The target is the soluble secreted antigen MPT53 from Mycobacterium tuberculosis: MAADERLQFTATTLSGAPFDGASLQGKPAVLWFWTPWCPFCNAEAPSLSQVAAANPAVTFVGIATRADVGAMQSFVSKYNLNFTNLNDADGVIWARYNVPWQPAFVFYRADGTSTFVNNPTAAMSQDELSGRVAALTS

The starting design is a 66-residue minibinder: MSEYEGLSPEERMRAMAAEYSRQLNEIFDRDRAAMSEYDRLRKELDEADDQTELMRLFLERYRRQQ

A model of the two together, with the target as the first chain:
């Protein structure tokens, strides 16, 4: 199993708790890169909430930047995002993943391989998100 | 303007949202106070469901203050 160097980071969640990216090694996981002001992030957030709730075997982690923490926290509350969201206001994790702009996804398979999806002009549909997540545990 | 010619109304809205988002990314990377000003404008105008229009209004205000 190949370790992914990009997961070797530490961060603080939007609730103030420590988070270790290494905890995701070897697990099916979805990283979601977002900002609270982006229309496409807002448009897809309900799908993230629903698909994450439907797939407890997959770990979802949101990674927010380019906003104040208060705005990030308001976004999480607005869409009832019940999975971990990280404060990346300094953009360190975004830079580590070479994410140029929001929204973006990294879909990790348990074997450590991943797929990067970034479409800055459209929200990911719930059907597409569900399909990609289902493939992580199949 | 010509870059939007031939696009459907929805395609134009997405292209505008992407362009405004590109501009906000650049501003927020260099001007941290602008992020707080954006959130204040969002709360002031109570337009939570039209993020593209909010971006446009912010960009107009920001440019005038520069």
């Amino acid at each position: 199993m190949a370790a992914d160097e990009r997961l070797q980071f530490t961060a603080t969640t939007l609730s103030g708790a420590p988070f270790d990216g290494a905890s995701l090694q070897g697990k099916p996981a979805v990283l979601w890169f977002w900002t609270p002001w982006c229309p496409f992030c807002n448009a897809e957030a309900p799908s993230l909430s629903q698909v994450a709730a439907a797939n407890p075997a997959v770990t979802f982690v949101g990674i927010a930047t380019r906003a104040d923490v208060g705005a990030m926290q308001s976004f999480v509350s607005k869409y009832n995002l019940n999975f971990t969201n990280l404060n990346d206001a300094d953009g360190v994790i975004w830079a580590r993943y070479n994410v140029p702009w929001q929204p973006a996804f990294v879909f990790y398979r348990a074997d450590g391989t991943s797929t990067f999806v970034n479409n800055p002009t459209a929200a990911m549909s719930q059907d597409e998100l569900s399909g990609r997540v289902a493939a992580l545990t199949s | 303007m010509s870059e939007y010619e031939g696009l459907s109304p929805e395609e134009r809205m997405r292209a505008m949202a992407a362009e405004y988002s590109r501009q906000l990314n650049e501003i927020f990377d260099r001007d941290r106070a602008a992020m707080s000003e954006y959130d204040r404008l969002r709360k002031e105008l109570d337009e939570a469901d039209d993020q593209t229009e909010l971006m446009r209004l912010f960009l107009e205000r920001y440019r005038r203050q520069q």

The site combines the target's nonpolar W37, P39 and F40 with loops bearing R66, D68, W101 and Q102. All three binder helices touch it, with binder L24, N25, F28, Y38 and M55 gathered around target W37. Every structure and binding effect described here is computed rather than measured.

## Design 1

Problem: If the binder carried S36D, Q51A and T52I, would its binding get stronger?

Solution: No, it is predicted to weaken greatly, so the starting design stays. Originally, binder S36 hydrogen-bonds to target D68, binder Q51 rests against target P39 and N42, and binder T52 grazes that proline. The variant cannot be placed reliably. An aspartate may repel target D68, and alanine may give up packing, but the three effects cannot be separated.

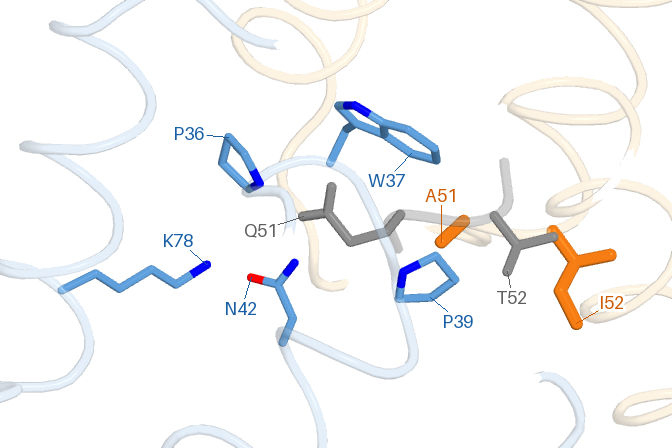
Q51A and T52I near target P39 and N42, with old side chains gray, new ones orange and target residues blue. These views use one predicted model apiece and draw its polar contacts as dashes; only those that persist from model to model count as bonds in the text.

## Design 2

Problem: Is A48T a mutation I'd regret ordering?

Solution: Not really; predicted binding is about unchanged. Binder A48, in helix 3, only brushes target K78, and threonine finds no lasting contact, so little seems to be lost or gained. The mutation is not kept.

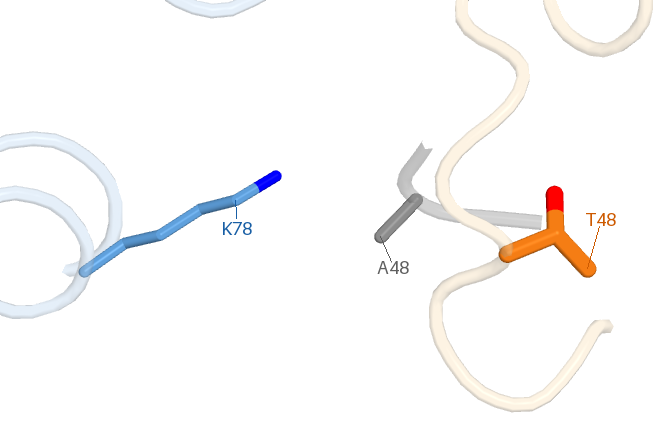
A48T beside target K78.

## Design 3

Problem: Determine whether the variant with S21Q, D39N and K43E retains, exceeds or falls short of the starting design's binding.

Solution: It exceeds it in the prediction and becomes the best design so far. Binder S21 hardly reaches the target, whereas the longer glutamine lies against target W37, C38, P39 and F40. In helix 2, two nearly idle positions join in: binder N39 meets target A67 and A71, and binder E43 also meets A71.

Elsewhere, binder R14 gains a hydrogen bond to the target's T121 backbone and binder R42 reaches target W37, while binder N25 and F28 lose some contacts. Broader packing plausibly explains the gain, though no single mutation can take the credit.

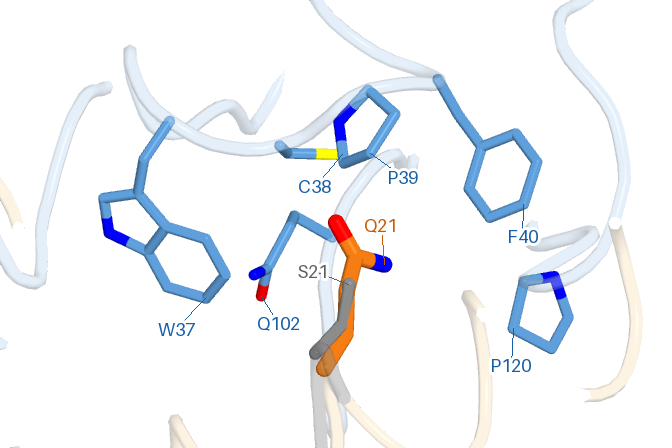
S21Q among target W37, C38, P39 and F40.

## Design 4

Problem: Does M55H cost us anything in binding?

Solution: Yes, predicted binding drops, and methionine stays. Binder M55, in helix 3, sits against target P39, which histidine only skims. The binder shifts toward target W101, N119 and P120, and its R14 and A17 leave target F40. A rigid, polar ring probably fits the proline less well than a flexible, nonpolar chain.

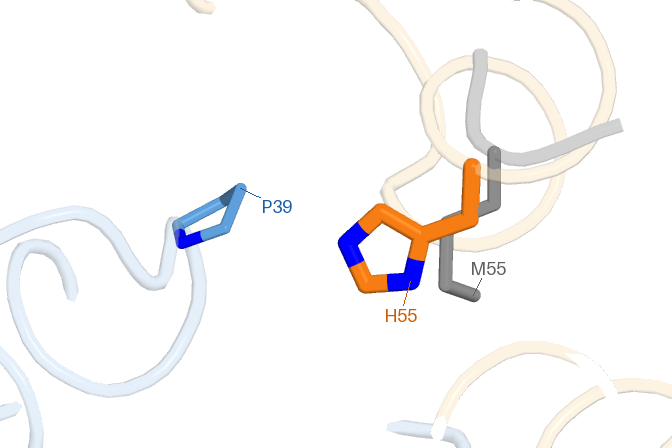
M55H near target P39, with the old binder laid onto the new pose.

## Design 5

Problem: Compare the Q21N variant with the best design so far: which binds more tightly?

Solution: The best design so far does, by a wide predicted margin. Its Q21, in helix 1, spans target W37 through F40, while the variant has no dependable bound arrangement. Asparagine keeps the amide but is one carbon shorter, suggesting that this version of the binder relies on glutamine's reach.

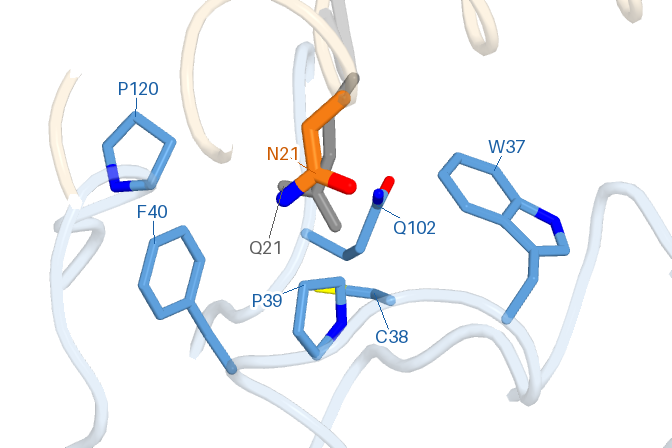
Q21N with target W37, C38, P39 and F40.

## Design 6

Problem: Is the Q21E variant a stronger binder?

Solution: No, it is predicted to be far weaker and is dropped. Binder Q21's packing along target W37 through F40 gives way to an uncertain placement. Glutamate is about the same size, so the likely problem is burying a negative charge against a largely nonpolar patch.

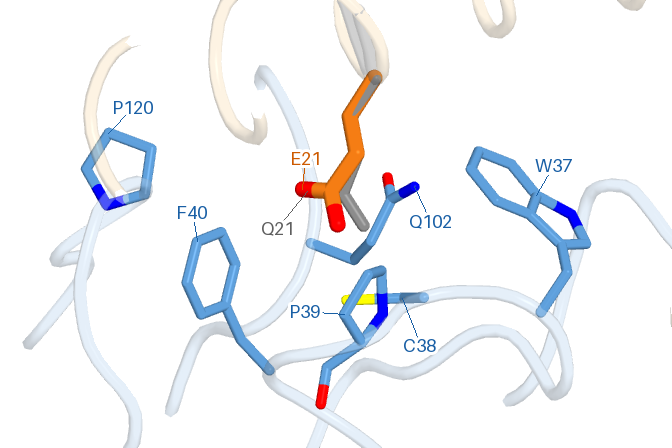
Q21E near target W37, P39 and F40, with the variant laid onto the earlier design's pose.

## Design 7

Problem: Would binding get stronger if the binder carried F28I?

Solution: No, modelled binding weakens sharply, and phenylalanine stays. Binder F28, in helix 1, leans on target W37; with isoleucine, no trustworthy complex emerges. Both residues are hydrophobic, so the flat ring's fit against tryptophan may be what matters.

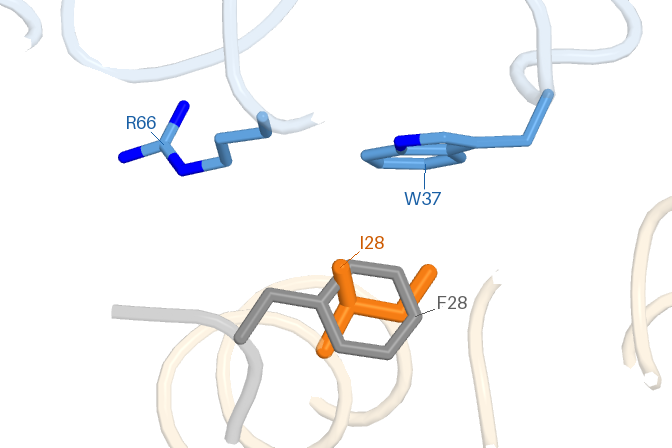
F28I beside target W37 and R66.

## Design 8

Problem: Would I regret ordering R42S, as far as binding goes?

Solution: No, it improves predicted binding and is carried forward. Binder R42, in helix 2, presses on target W37 but lies near the target's K78, another positive charge. Serine gives up most of that packing and removes the charge. Binder Q21 and N39 gain hydrogen bonds to the backbones of target Q102 and D68, respectively, although Q21 leaves target P39. Less repulsion and better hydrogen bonding seem to outweigh the lost packing.

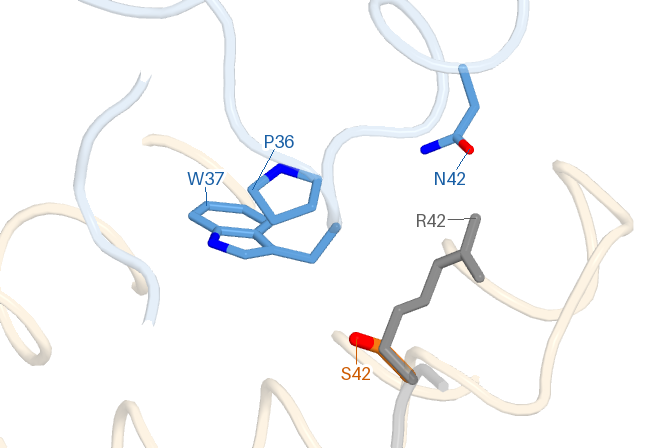
R42S near target P36, W37 and N42.

## Design 9

Problem: Does the N25Q variant retain, exceed or fall short of the binding of the best design so far?

Solution: It falls far short in the prediction and is set aside. Binder N25, in helix 1, lies against target R66 and hydrogen-bonds to target Q102. Glutamine keeps the arginine contact, adds target W101 and bonds to the target's P100 backbone instead. Losing the original bond may matter, but these contacts do not explain so large a drop.

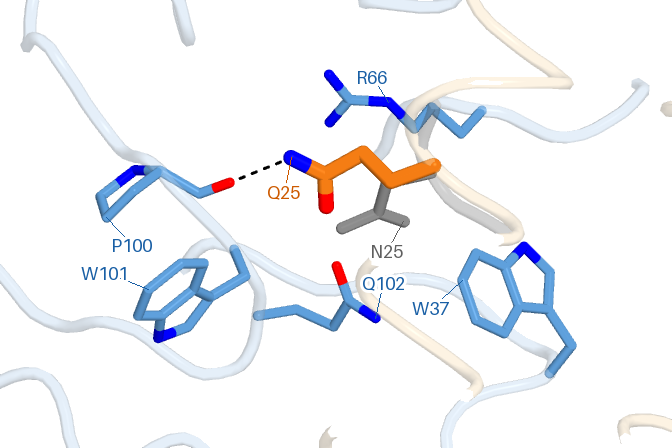
N25Q among target R66, P100, W101 and Q102.

## Design 10

Problem: Is there any binding cost to F28Y?

Solution: Yes, a large predicted one, so binder F28 remains. Phenylalanine contacts target W37, whereas the tyrosine variant has no reliable placement. Its added hydroxyl may lack room or a hydrogen-bond partner. Together with F28I, this suggests that the position is sensitive to exact shape.

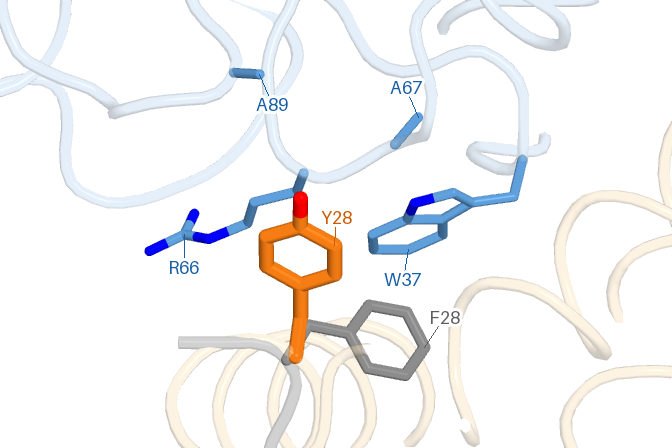
F28Y near target W37, R66, A67 and A89.

## Design 11

Problem: Which binds more tightly, the N25V variant or the best design so far?

Solution: The best design so far is predicted to bind much more tightly. Valine still meets target R66, but its side chain cannot make binder N25's hydrogen bond to target Q102. The bonds from binder Q21 and N39 to the target backbone also disappear. Since glutamine fares badly too, asparagine's length and polarity both appear to count.

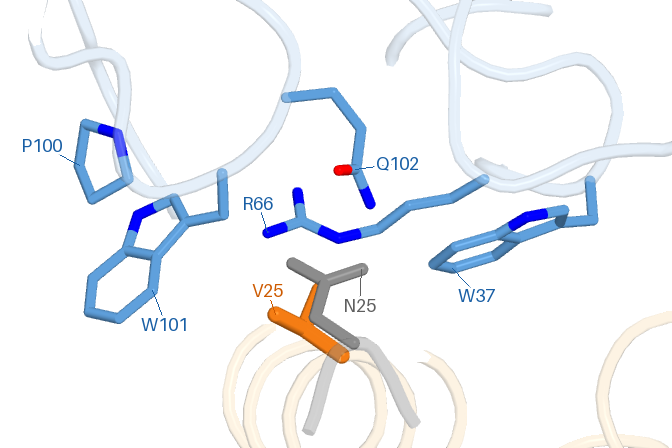
N25V with target W37, R66 and Q102.

## Design 12

Problem: Does A48F make a stronger binder?

Solution: Yes, it is predicted to be stronger and becomes the best design so far. Binder A48 scarcely reaches target P39, while phenylalanine settles against both P39 and F40. Binder A18 and Q51 also gain contact with target F40 and N42, respectively, though binder Q21 loses target C38. The large ring probably helps by covering nonpolar surface that alanine leaves exposed.

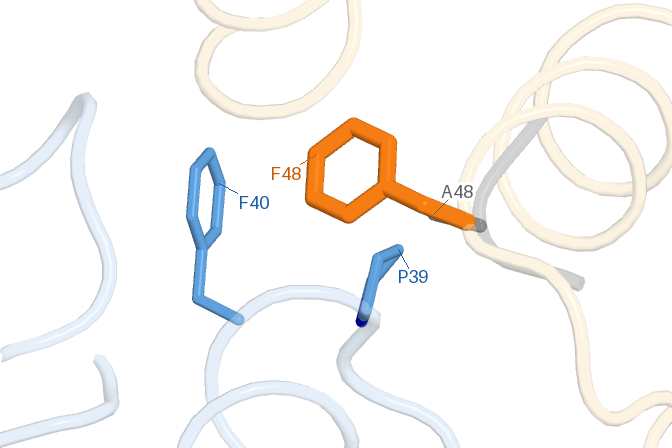
A48F beside target P39 and F40.

## Design 13

Problem: With N39Q, D46T and F48A, would the binder hold the target more strongly?

Solution: No, computed binding is much weaker, and none is kept. Binder Q39 preserves asparagine's contacts and adds packing and a hydrogen bond with target D68. However, D46T removes the binder loop's salt bridge to target K78, and F48A abandons target P39 and F40. Undoing the earlier gain at position 48 probably contributes, but this design cannot apportion the loss.

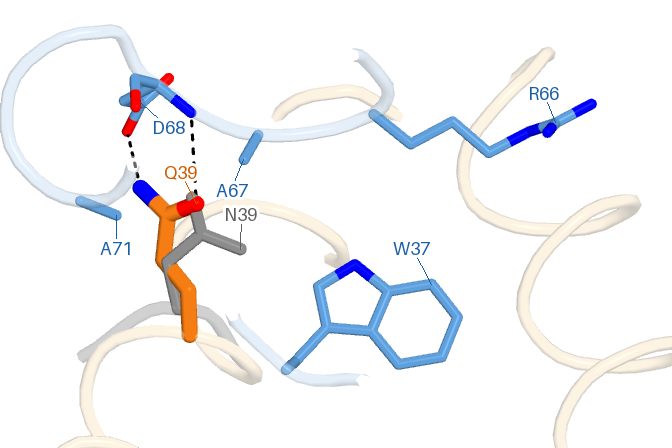
N39Q near target A67, D68 and A71.

## Design 14

Problem: Is Q21N something I'd regret ordering now that the binder carries S42 and F48?

Solution: Not really; predicted binding is about the same, though Q21 is retained. Glutamine contacts target W37, F40 and Q102 and hydrogen-bonds to the Q102 backbone, while asparagine only grazes them. Those losses do not explain the tolerance. The same mutation is very costly in design 5, so R42S and A48F may together make the binder less dependent on this position.

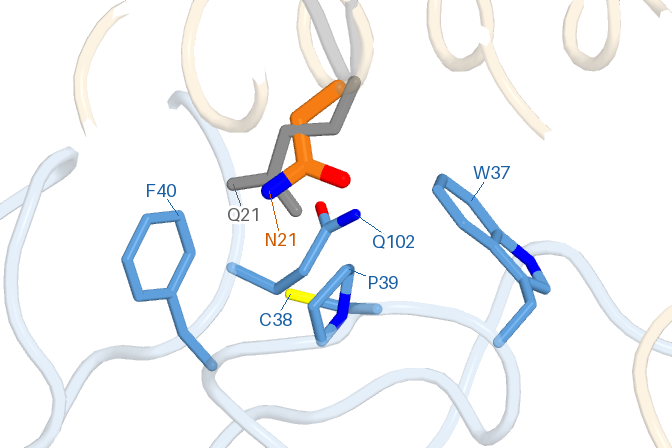
Q21N among target W37, F40 and Q102.

## Design 15

Problem: Determine whether Q21W matches, exceeds or falls short of the best design so far in binding.

Solution: It is predicted to fall far short and is discarded. Binder Q21 fits among target W37, F40 and Q102, but the tryptophan variant yields no convincing complex. A space that can tolerate the smaller asparagine may be too tight for a bulky double ring.

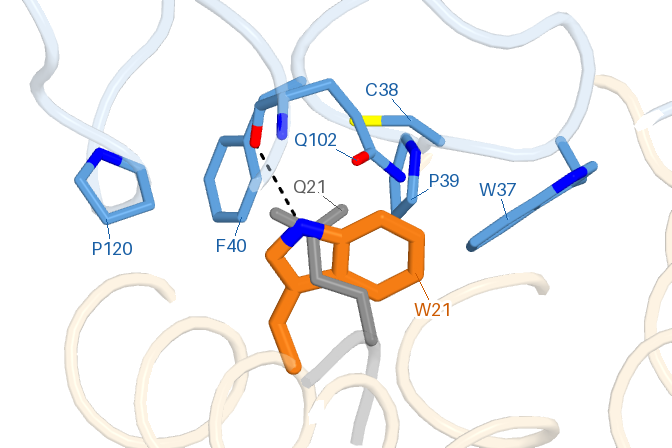
Q21W with target W37, F40, Q102 and P120.

## Design 16

Problem: Does N39Q alone cost us any binding?

Solution: No, predicted binding holds, but without a gain N39 stays. Both amides contact target A67 and A71 and bond to the target's D68 backbone. Glutamine engages that aspartate further, perhaps offset by contacts lost at binder L45, Q51 and M55. This points toward D46T, F48A or both as the source of the drop in design 13.

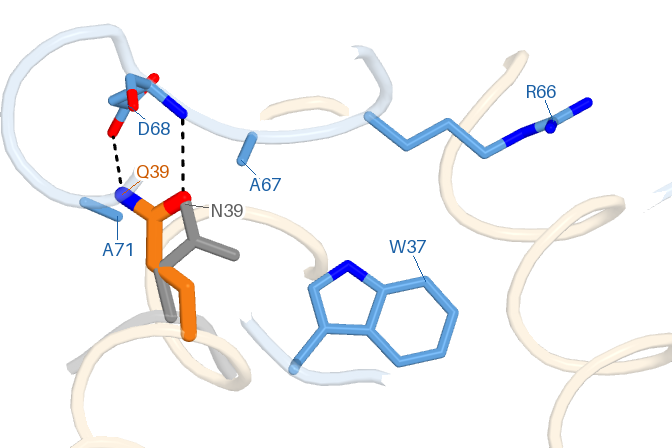
N39Q beside target R66, A67, D68 and A71.

## Design 17

Problem: Between the M55V variant and the best design so far, which is the tighter binder?

Solution: The best design so far keeps a large predicted lead. Binder M55 reaches target W37 and P39, whereas valine makes no sustained target contact. Binder Q21 also loses its hold on target Q102. Taken with M55H, this suggests that the position needs both length and nonpolar character.

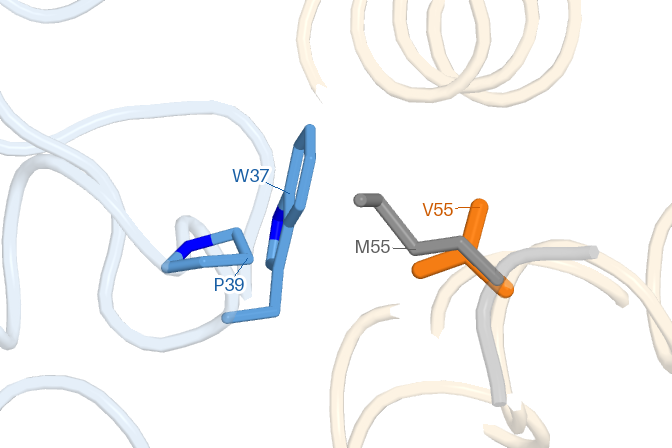
M55V near target W37 and P39.

## Design 18

Problem: Is the variant with R32E, Y38D and F48W a stronger binder?

Solution: No, it is modelled as far weaker, and all three are dropped. Beforehand, binder R32 brushes target D68, binder Y38 rests on target W37, and binder F48 covers target P39 and F40. The variant's placement is too uncertain to assign contacts. Repulsion from target D68, a charge replacing a ring beside target W37, and crowding at binder position 48 are all possible causes.

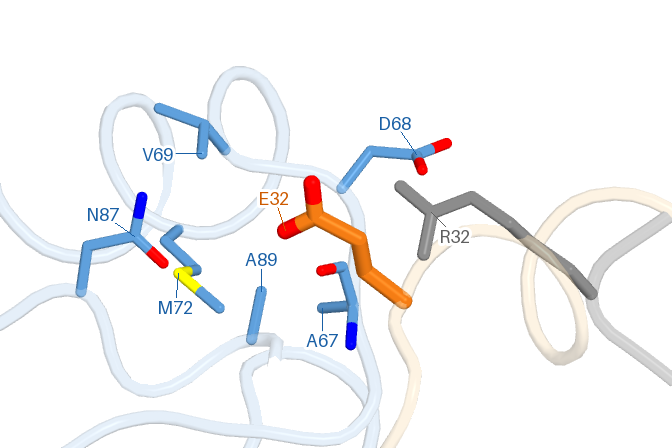
R32E near target A67, D68 and V69, with the variant laid onto the earlier design's pose.

## Design 19

Problem: If the binder carried Q51L, would binding strengthen?

Solution: No, it is expected to stay about the same, so Q51 remains. Leucine lies against target P39 and N42 just as glutamine does, suggesting that the amide is dispensable. Binder D46 trades its salt bridge with target K78 for simple packing, with no evident net penalty.

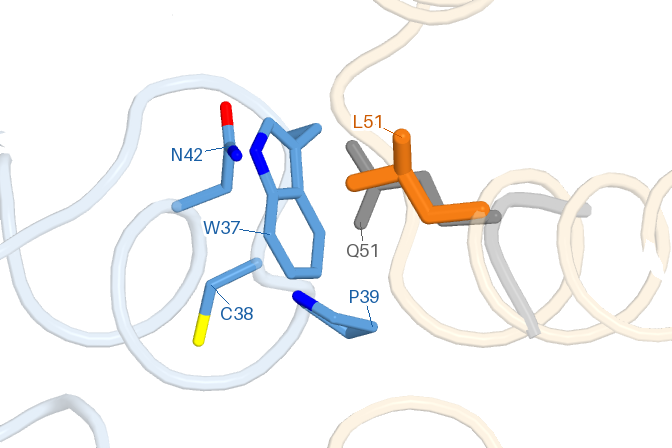
Q51L beside target P39 and N42.

## What the predictions favor

The best design overall is design 12, which carries S21Q, D39N, R42S, K43E and A48F and is predicted to bind far better than the start: MSEYEGLSPEERMRAMAAEYQRQLNEIFDRDRAAMSEYNRLSEELDEFDDQTELMRLFLERYRRQQ

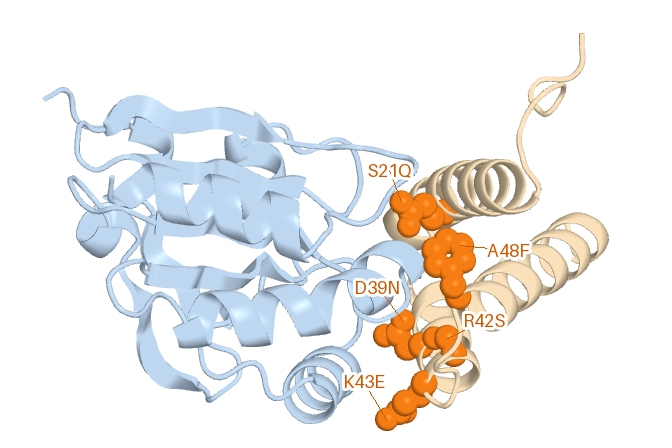
The whole final complex, with the target pale blue, the binder pale orange and side chains that differ from the start as orange spheres.

The predictions favor closely fitted nonpolar cover for target W37, P39 and F40. Binder L24, F28, Y38 and M55 surround the tryptophan, while binder F48 covers the proline and phenylalanine, with binder R14, A17 and A18 also meeting the latter. Among the residues tried, phenylalanine does best at binder positions 28 and 48, and long, flexible methionine at 55.

Around this core, they favor neutral amides: binder Q21 and N25 bonding to target Q102, and asparagine or glutamine at binder position 39 bonding to the target's D68 backbone. Binder D29 and D46 form salt bridges with target R66 and K78, though neither is tested alone. Serine is preferred to arginine at binder position 42, and position 51 accepts glutamine or leucine.

On the binder, the predictions argue against negative charge or great bulk at 21, a longer or nonpolar residue at 25, isoleucine or tyrosine at 28, a short or polar residue at 55, and positive charge near target K78. Shortening Q21 is tolerated only once the rest of the interface has improved.